User: The target is acetolactate synthase from Tranquillimonas rosea, possibly just one domain: MRHAIPNRTAAILVAGLVCAGTPAAAQQDIHLPSGRDVSLIEMRTDSPGADRIYRFRFLAPGLEGPSDFDTAEDDMAYLCEHYAIPHLPEDGPAADRIVVSLSDREIPFGQSVPEAVQFFEAYRPEGGTCIWEGL
The starting design is an 85-residue minibinder: MKHLRVLKKLLEKGVPFSASVIKGSNGYWALANFVSEKDGKPTNAPFMIEGKTEEEAIEKLLEAAKKDKDIKEAIEKVEKEVEEE

In silico complex, binder last:
Amino acid sequence: MRHAIPNRTAAILVAGLVCAGTPAAAQQDIHLPSGRDVSLIEMRTDSPGADRIYRFRFLAPGLEGPSDFDTAEDDMAYLCEHYAIPHLPEDGPAADRIVVSLSDREIPFGQSVPEAVQFFEAYRPEGGTCIWEGL
Amino acid sequence: MKHLRVLKKLLEKGVPFSASVIKGSNGYWALANFVSEKDGKPTNAPFMIEGKTEEEAIEKLLEAAKKDKDIKEAIEKVEKEVEEE
């Protein structure tokens, strides 16, 4: 009796590898008090060890346009305080500023996409909170 | 300080609904969330530009924003007003 199991070929190589290849590790579903769901696209700094600005870029598929600014402003402040501050690198430079952005689609950093809806704000972290220092 | 005055007047007029100037490690960053229009609908036009000084960062931000026709018109109108003060 041969113990060659055909199932190992079909199940292991096809289904298992496909599931392991998902990019879900970069997506974190965050349910905001506004009811909006967002996920982190990335965190960036200008350069390691020299930059005191940390950028947290979030995907927010439900954004429709400038009429969302008031809720997006509240969402960004919440994300700064409750997501960005706890996720600052322990061994990195102290954050002088945190920039939070929301966009309805993934936009390459530093590029303009006219059809995209994007907001961002900058905050000064202080005592576990985020202080908005806009003009 | 002329560019900061222009940016502040633009804020008063609601051209951007928020703007900031932040000190970074090697200079300054100017940020603004401008409103523009496309096909009769309001759209967002966010900008974040680095400069060696506050004035340079703001100047670069205003020049970048001028690539949008409607924002350019608003900026140039305010620039003329500031010059006449």
Where do they meet?

Reply: All structures and binding outcomes here are computed, not measured. Three binder strands lie against a site that includes the target's Pro66, Phe69 and the strand from Gln118 to Ala122. The binder's first helix covers the target's last residue, Leu135.

User: With isoleucine in place of the binder's Ser18, is the candidate tighter or looser?

Reply: Looser, by prediction. Ser18, on the first strand, hydrogen-bonds to target Glu121. Isoleucine has no hydroxyl to offer that carboxylate, which may explain the loss, though its own contacts are uncertain because the candidate cannot be placed reliably.

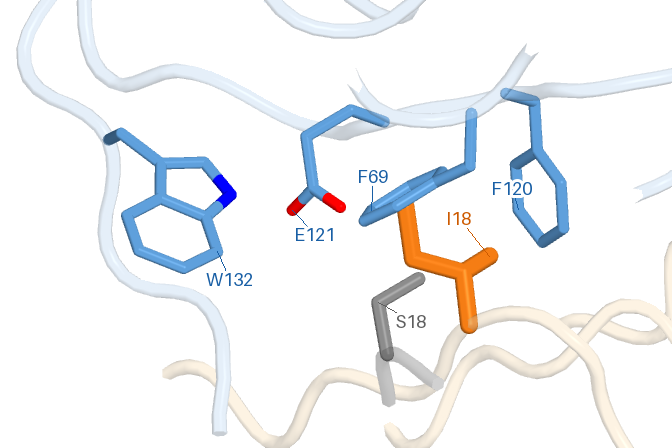
Isoleucine in place of Ser18 near target Phe69 and Glu121, with the old side chain gray, the new orange and target residues blue. These views use one predicted model apiece and draw its polar contacts as dashes; the text follows the consensus of the predictions, so the two can differ.

User: Estimate the effect of phenylalanine in place of Leu11 with proline in place of Trp29.

Reply: It likely impairs binding severely. Leu11 in the helix rests on target Leu135, and Trp29 in the second strand on target Asp46 and Ile53. No dependable pose emerges. Proline can disrupt a strand, but either mutation could be responsible.

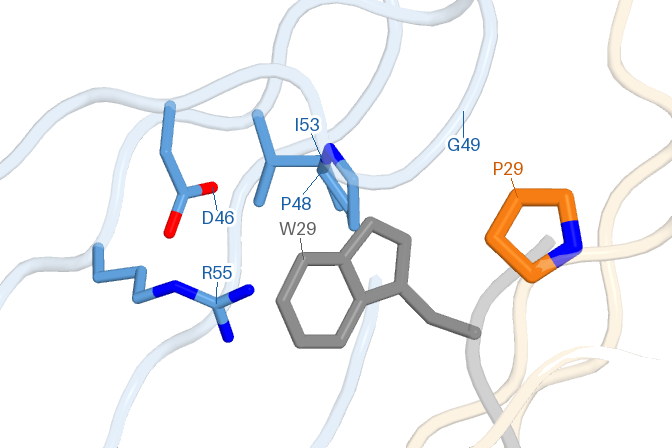
Proline in place of Trp29 near target Asp46 and Ile53.

User: Is glutamine in place of Phe17, with valine in place of Thr43, likely to strengthen binding?

Reply: Yes, likely by a lot, and this becomes the best design so far. Phe17 lies against target Pro66, Phe69 and Phe119. Glutamine keeps the first two and adds a hydrogen bond to Pro66's backbone, while binder Ser18, Leu31 and Asn33 gain packing. Position 43 only grazes Pro66 either way. Glutamine is the more obvious explanation, but its effect is not isolated.

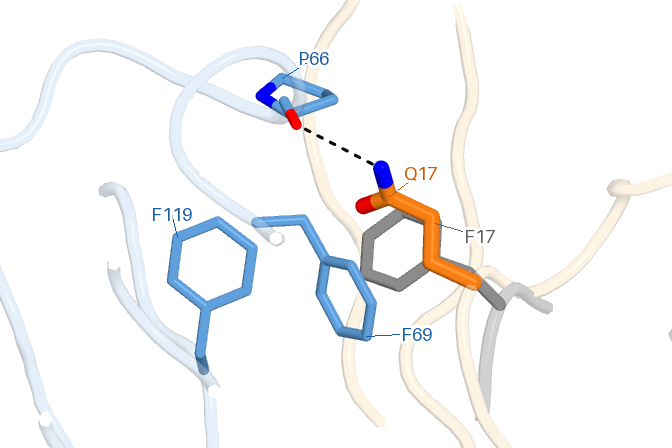
Glutamine in place of Phe17 near target Pro66, Phe69 and Phe119.

User: Would you expect isoleucine in place of Val35 to help engagement?

Reply: No, I expect it to hinder. Both side chains reach target Pro66 from the second strand. Elsewhere, binder Trp29 gains a hydrogen bond to target Asp51, but binder Glu50 comes near that same acid. Repulsion may contribute; the local contacts explain little.

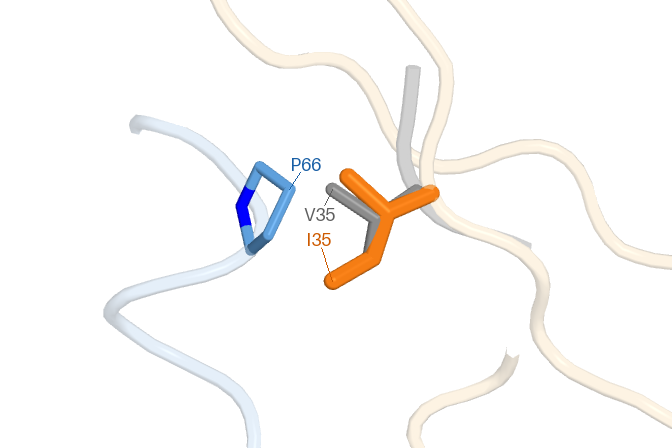
Isoleucine in place of Val35 beside target Pro66.

User: Does tyrosine in place of Leu11, with glycine in place of Ala19, keep, gain or lose binding?

Reply: It is likely to lose a great deal. Tyrosine still touches target Leu135, and glycine retains alanine's backbone hydrogen bond to it, so the contacts don't explain the drop. Glycine might loosen the first strand, or the ring might fit poorly.

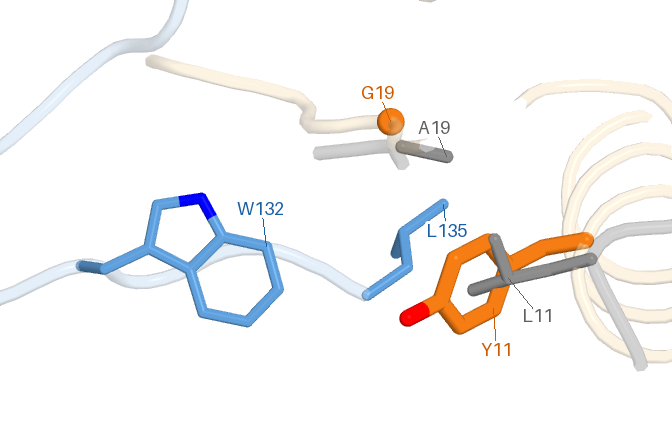
Glycine in place of Ala19 and tyrosine in place of Leu11 near target Trp132 and Leu135.

User: Tell me plainly whether lysine in place of Leu11, with tyrosine in place of Lys23, helps or harms.

Reply: It harms predicted binding. Charged lysine largely gives up leucine's hydrophobic contact with target Leu135. Lys23 brushes target Asp51 and Arg97, and tyrosine brushes only Arg97. Binder Ser25 and Asn33 also lose packing, so the cost may be spread around.

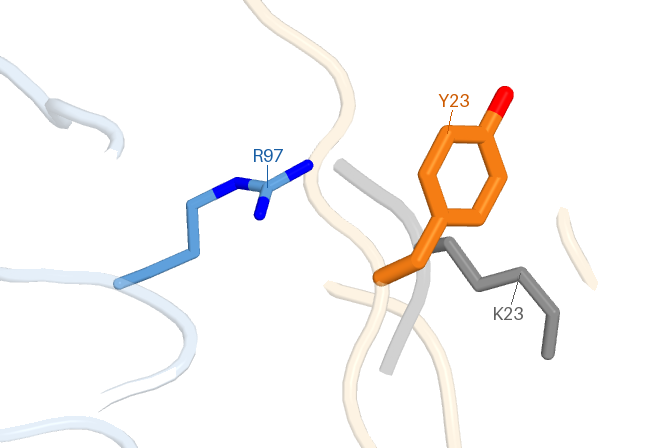
Tyrosine in place of Lys23 beside target Arg97.

User: Is asparagine in place of Leu31, with valine in place of Met48, tighter or looser?

Reply: Much looser, as modelled. Leu31 sits against target Phe120 and Glu121, which polar asparagine hardly reaches. Valine, on the third strand, keeps methionine's contact with Phe120. Losing leucine's cover over that ring is a plausible cause, though the mutations come together.

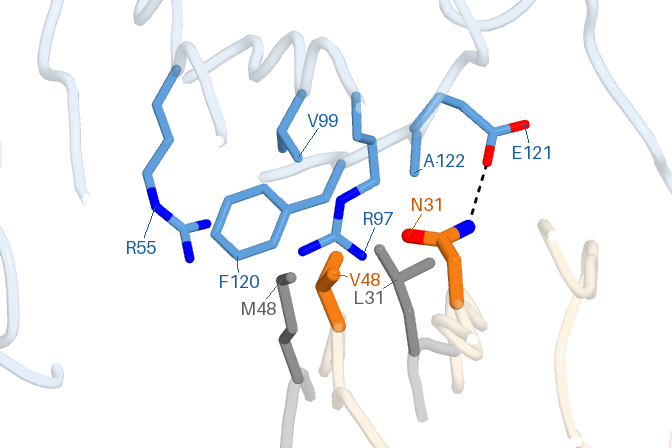
Asparagine in place of Leu31 and valine in place of Met48 near target Arg55, Phe120 and Glu121.

User: Estimate what arginine in place of both Gln17 and Phe47 does.

Reply: It likely impairs binding. Arg17 keeps target Phe69 and forms a salt bridge with target Asp70, but loses glutamine's packing and hydrogen bond at Pro66. Position 47 stays marginal to target Phe120. The new charge pair apparently cannot offset the losses.

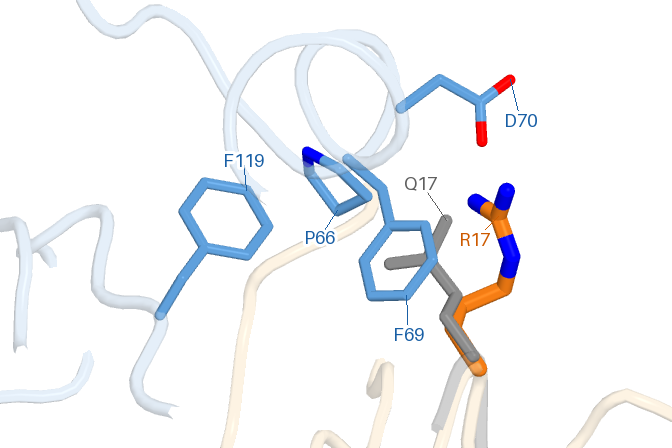
Arginine in place of Gln17 near target Pro66, Phe69 and Asp70.

User: Is proline in place of Lys23, with tyrosine in place of Trp29, likely to strengthen binding?

Reply: Yes, likely, making this the best design so far. Proline settles against target Asp51 and Arg97, which lysine only skims. Tyrosine keeps tryptophan's contact with target Ile53 and adds a hydrogen bond to target Arg55. Binder Ser20 and Ile22 also reach target Glu133. Either mutation, or both, could account for the gain.

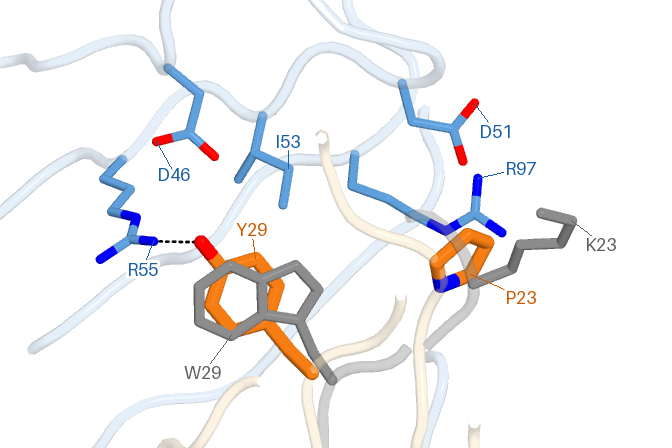
Tyrosine in place of Trp29 and proline in place of Lys23 near target Asp51, Ile53, Arg55 and Arg97.

User: Would you expect valine in place of Pro23 to help?

Reply: No, it should hinder predicted engagement. Valine makes a backbone hydrogen bond to target Arg97, but proline's packing on Asp51 and Arg97 goes, as do the Ser20 and Ile22 contacts with target Glu133. Proline's rigid ring may hold this stretch in a useful shape.

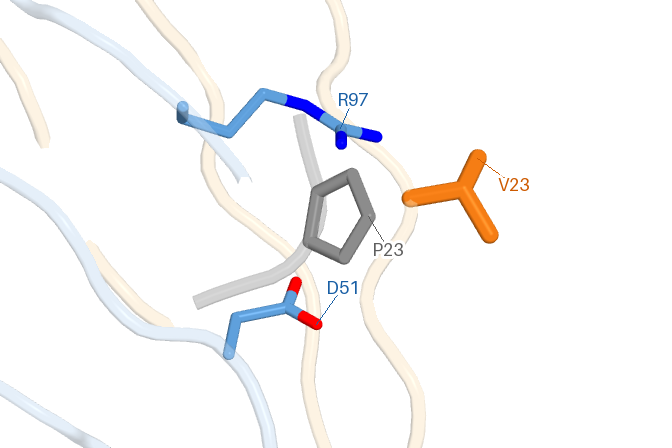
Valine in place of Pro23 near target Asp51 and Arg97.

User: Does glutamate in place of Met48 keep, gain or lose binding?

Reply: It is likely to gain, and becomes the best design so far. Methionine leans on target Arg55 and Phe120, whereas glutamate forms a salt bridge with Arg55. Matching that positive charge seems worth more than the nonpolar contact. Binder Leu4 also meets target Leu135, while Ser20 loses its hydrogen bond.

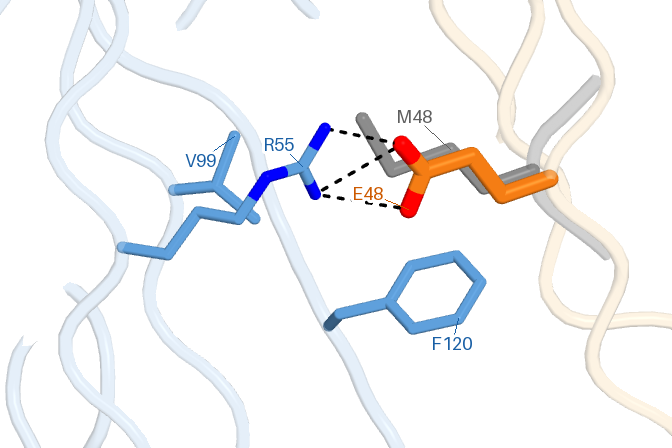
Glutamate in place of Met48 near target Arg55 and Phe120.

User: Does serine in place of Ala32, with methionine in place of Glu48, help or harm?

Reply: It harms, according to the prediction. Position 32 scarcely touches target Phe120 either way. Methionine trades the Arg55 salt bridge back for packing, reversing the previous gain, which probably explains the result, although serine may contribute.

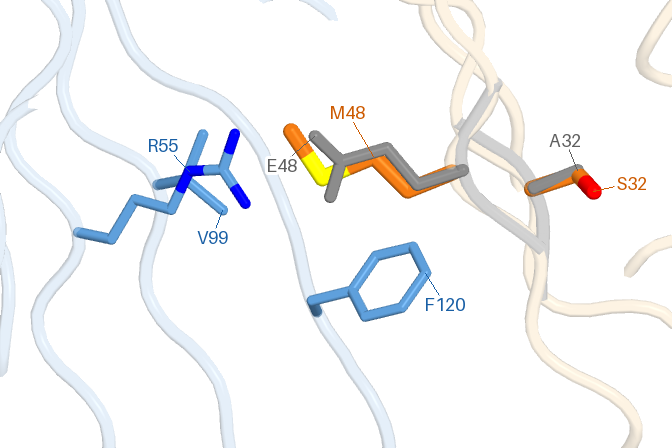
Methionine in place of Glu48 and serine in place of Ala32 near target Arg55 and Phe120.

User: Is glutamine in place of Pro23, with tryptophan in place of Val43, tighter or looser?

Reply: Far looser, by prediction. Glutamine loses proline's hold on target Asp51 and Arg97, and binder Ile22 leaves target Glu133. Tryptophan reaches target Glu115 and Ala116, where valine merely grazes Pro66. Losing proline again looks costly, but the bulky ring could share the blame.

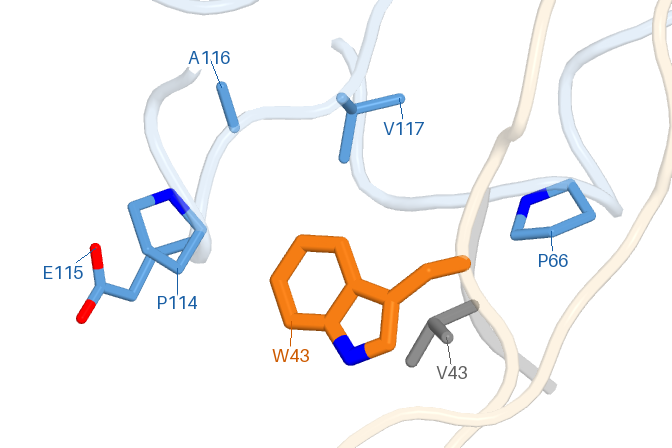
Tryptophan in place of Val43 near target Pro66, Glu115 and Ala116.

User: Estimate the effect of asparagine in place of Ser20 with leucine in place of Asn33.

Reply: It likely maintains binding, so the best design so far stands. Leucine gives up Asn33's hydrogen bonds to target Glu121 and the Phe120 backbone, and nestles against target Phe69, Phe119 and Phe120. Asn20, unlike the loosely engaged serine, bonds to target Glu121 and the Gly134 backbone and touches Ala122. Gains and losses may cancel.

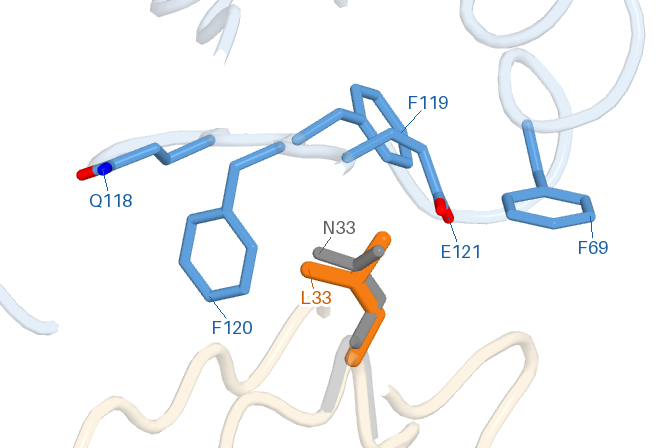
Leucine in place of Asn33 near target Phe69, Phe119, Phe120 and Glu121.

User: Is serine in place of Pro42, with phenylalanine in place of Asn44, likely to strengthen binding?

Reply: No, it probably weakens it greatly. Both original third-strand residues rest on target Pro66, and Asn44 also touches target Val117 and hydrogen-bonds to the Gln118 backbone. The binder shifts, leaving serine barely reaching target Pro114 and phenylalanine without a lasting partner. The original pair may anchor this edge.

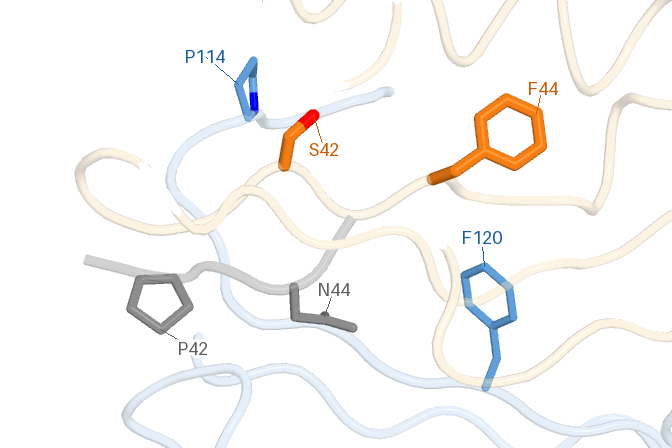
Phenylalanine in place of Asn44 and serine in place of Pro42 near target Pro114 and Phe120, with the old binder laid onto the new pose.

User: Would you expect arginine in place of Lys8, with phenylalanine in place of Asn44, to help?

Reply: No, I expect it to hinder badly. Arginine just reaches target Leu135, where lysine has no stable contact. Phenylalanine now packs widely, on target Gly65, Pro66 and Val117 through Phe119, but cannot make asparagine's hydrogen bond, and binder Gln17 and Asn33 lose contacts. Both candidates with Phe44 fare poorly, suggesting that a small polar side chain suits this spot.

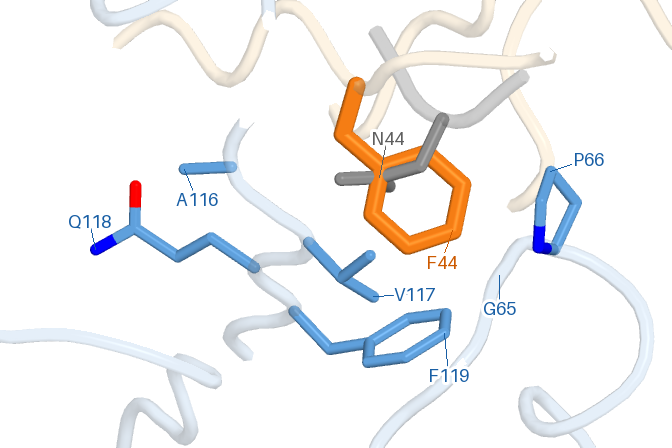
Phenylalanine in place of Asn44 near target Pro66, Val117, Gln118 and Phe119.

User: Does valine in place of Ile22 keep, gain or lose binding?

Reply: It is likely to lose heavily. From the first strand, isoleucine spans target Arg97, Ala122 and Glu133. Valine, one carbon smaller, misses Glu133, so filling this space seems important, though that contact alone may not explain so large a drop.

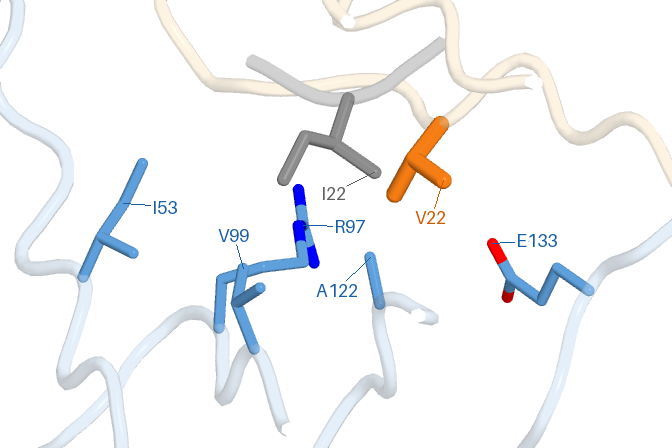
Valine in place of Ile22 near target Arg97, Ala122 and Glu133.

User: Which design comes out best overall?

Reply: The one carrying Gln17, Pro23, Tyr29, Val43 and Glu48. It is predicted to bind far better than the start, with a confidently modelled interface: MKHLRVLKKLLEKGVPQSASVIPGSNGYYALANFVSEKDGKPVNAPFEIEGKTEEEAIEKLLEAAKKDKDIKEAIEKVEKEVEEE

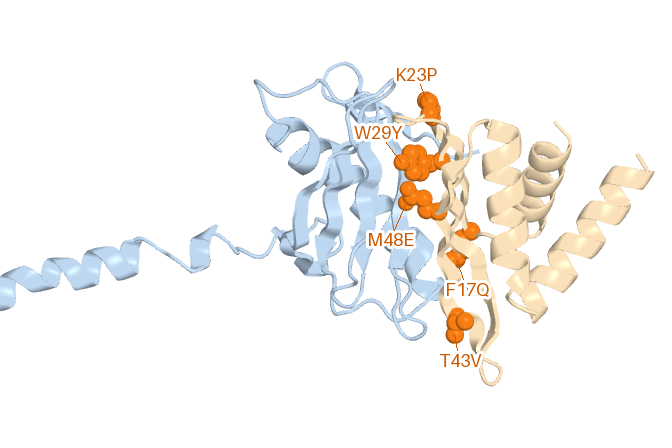
The final complex, with the target pale blue, the binder pale orange and side chains that differ from the start as orange spheres.

User: What does this target want from a binder?

Reply: The predictions favor snug nonpolar packing: Ile22 against target Arg97, Ala122 and Glu133, Pro23 against Asp51 and Arg97, Leu31 on Phe120, Tyr29 on Ile53, Val35 and Pro42 on Pro66, and the helix leucines on Leu135.

They also favor well-placed polar partners: Glu48 for target Arg55, Ser18 for Glu121, and the amides of Gln17 and Asn44 for the backbone at Pro66 and Gln118. Binder Ala19 pairs with Leu135 through its backbone. Support is clearest at positions 18, 22, 23, 35 and 48, where single mutations test the choice.

The predictions argue against shortening Ile22, enlarging Val35, replacing Pro23 or making position 18 hydrophobic. Less directly, they disfavor replacing Leu11, a polar residue at 31, proline at 29 and an aromatic ring at 44.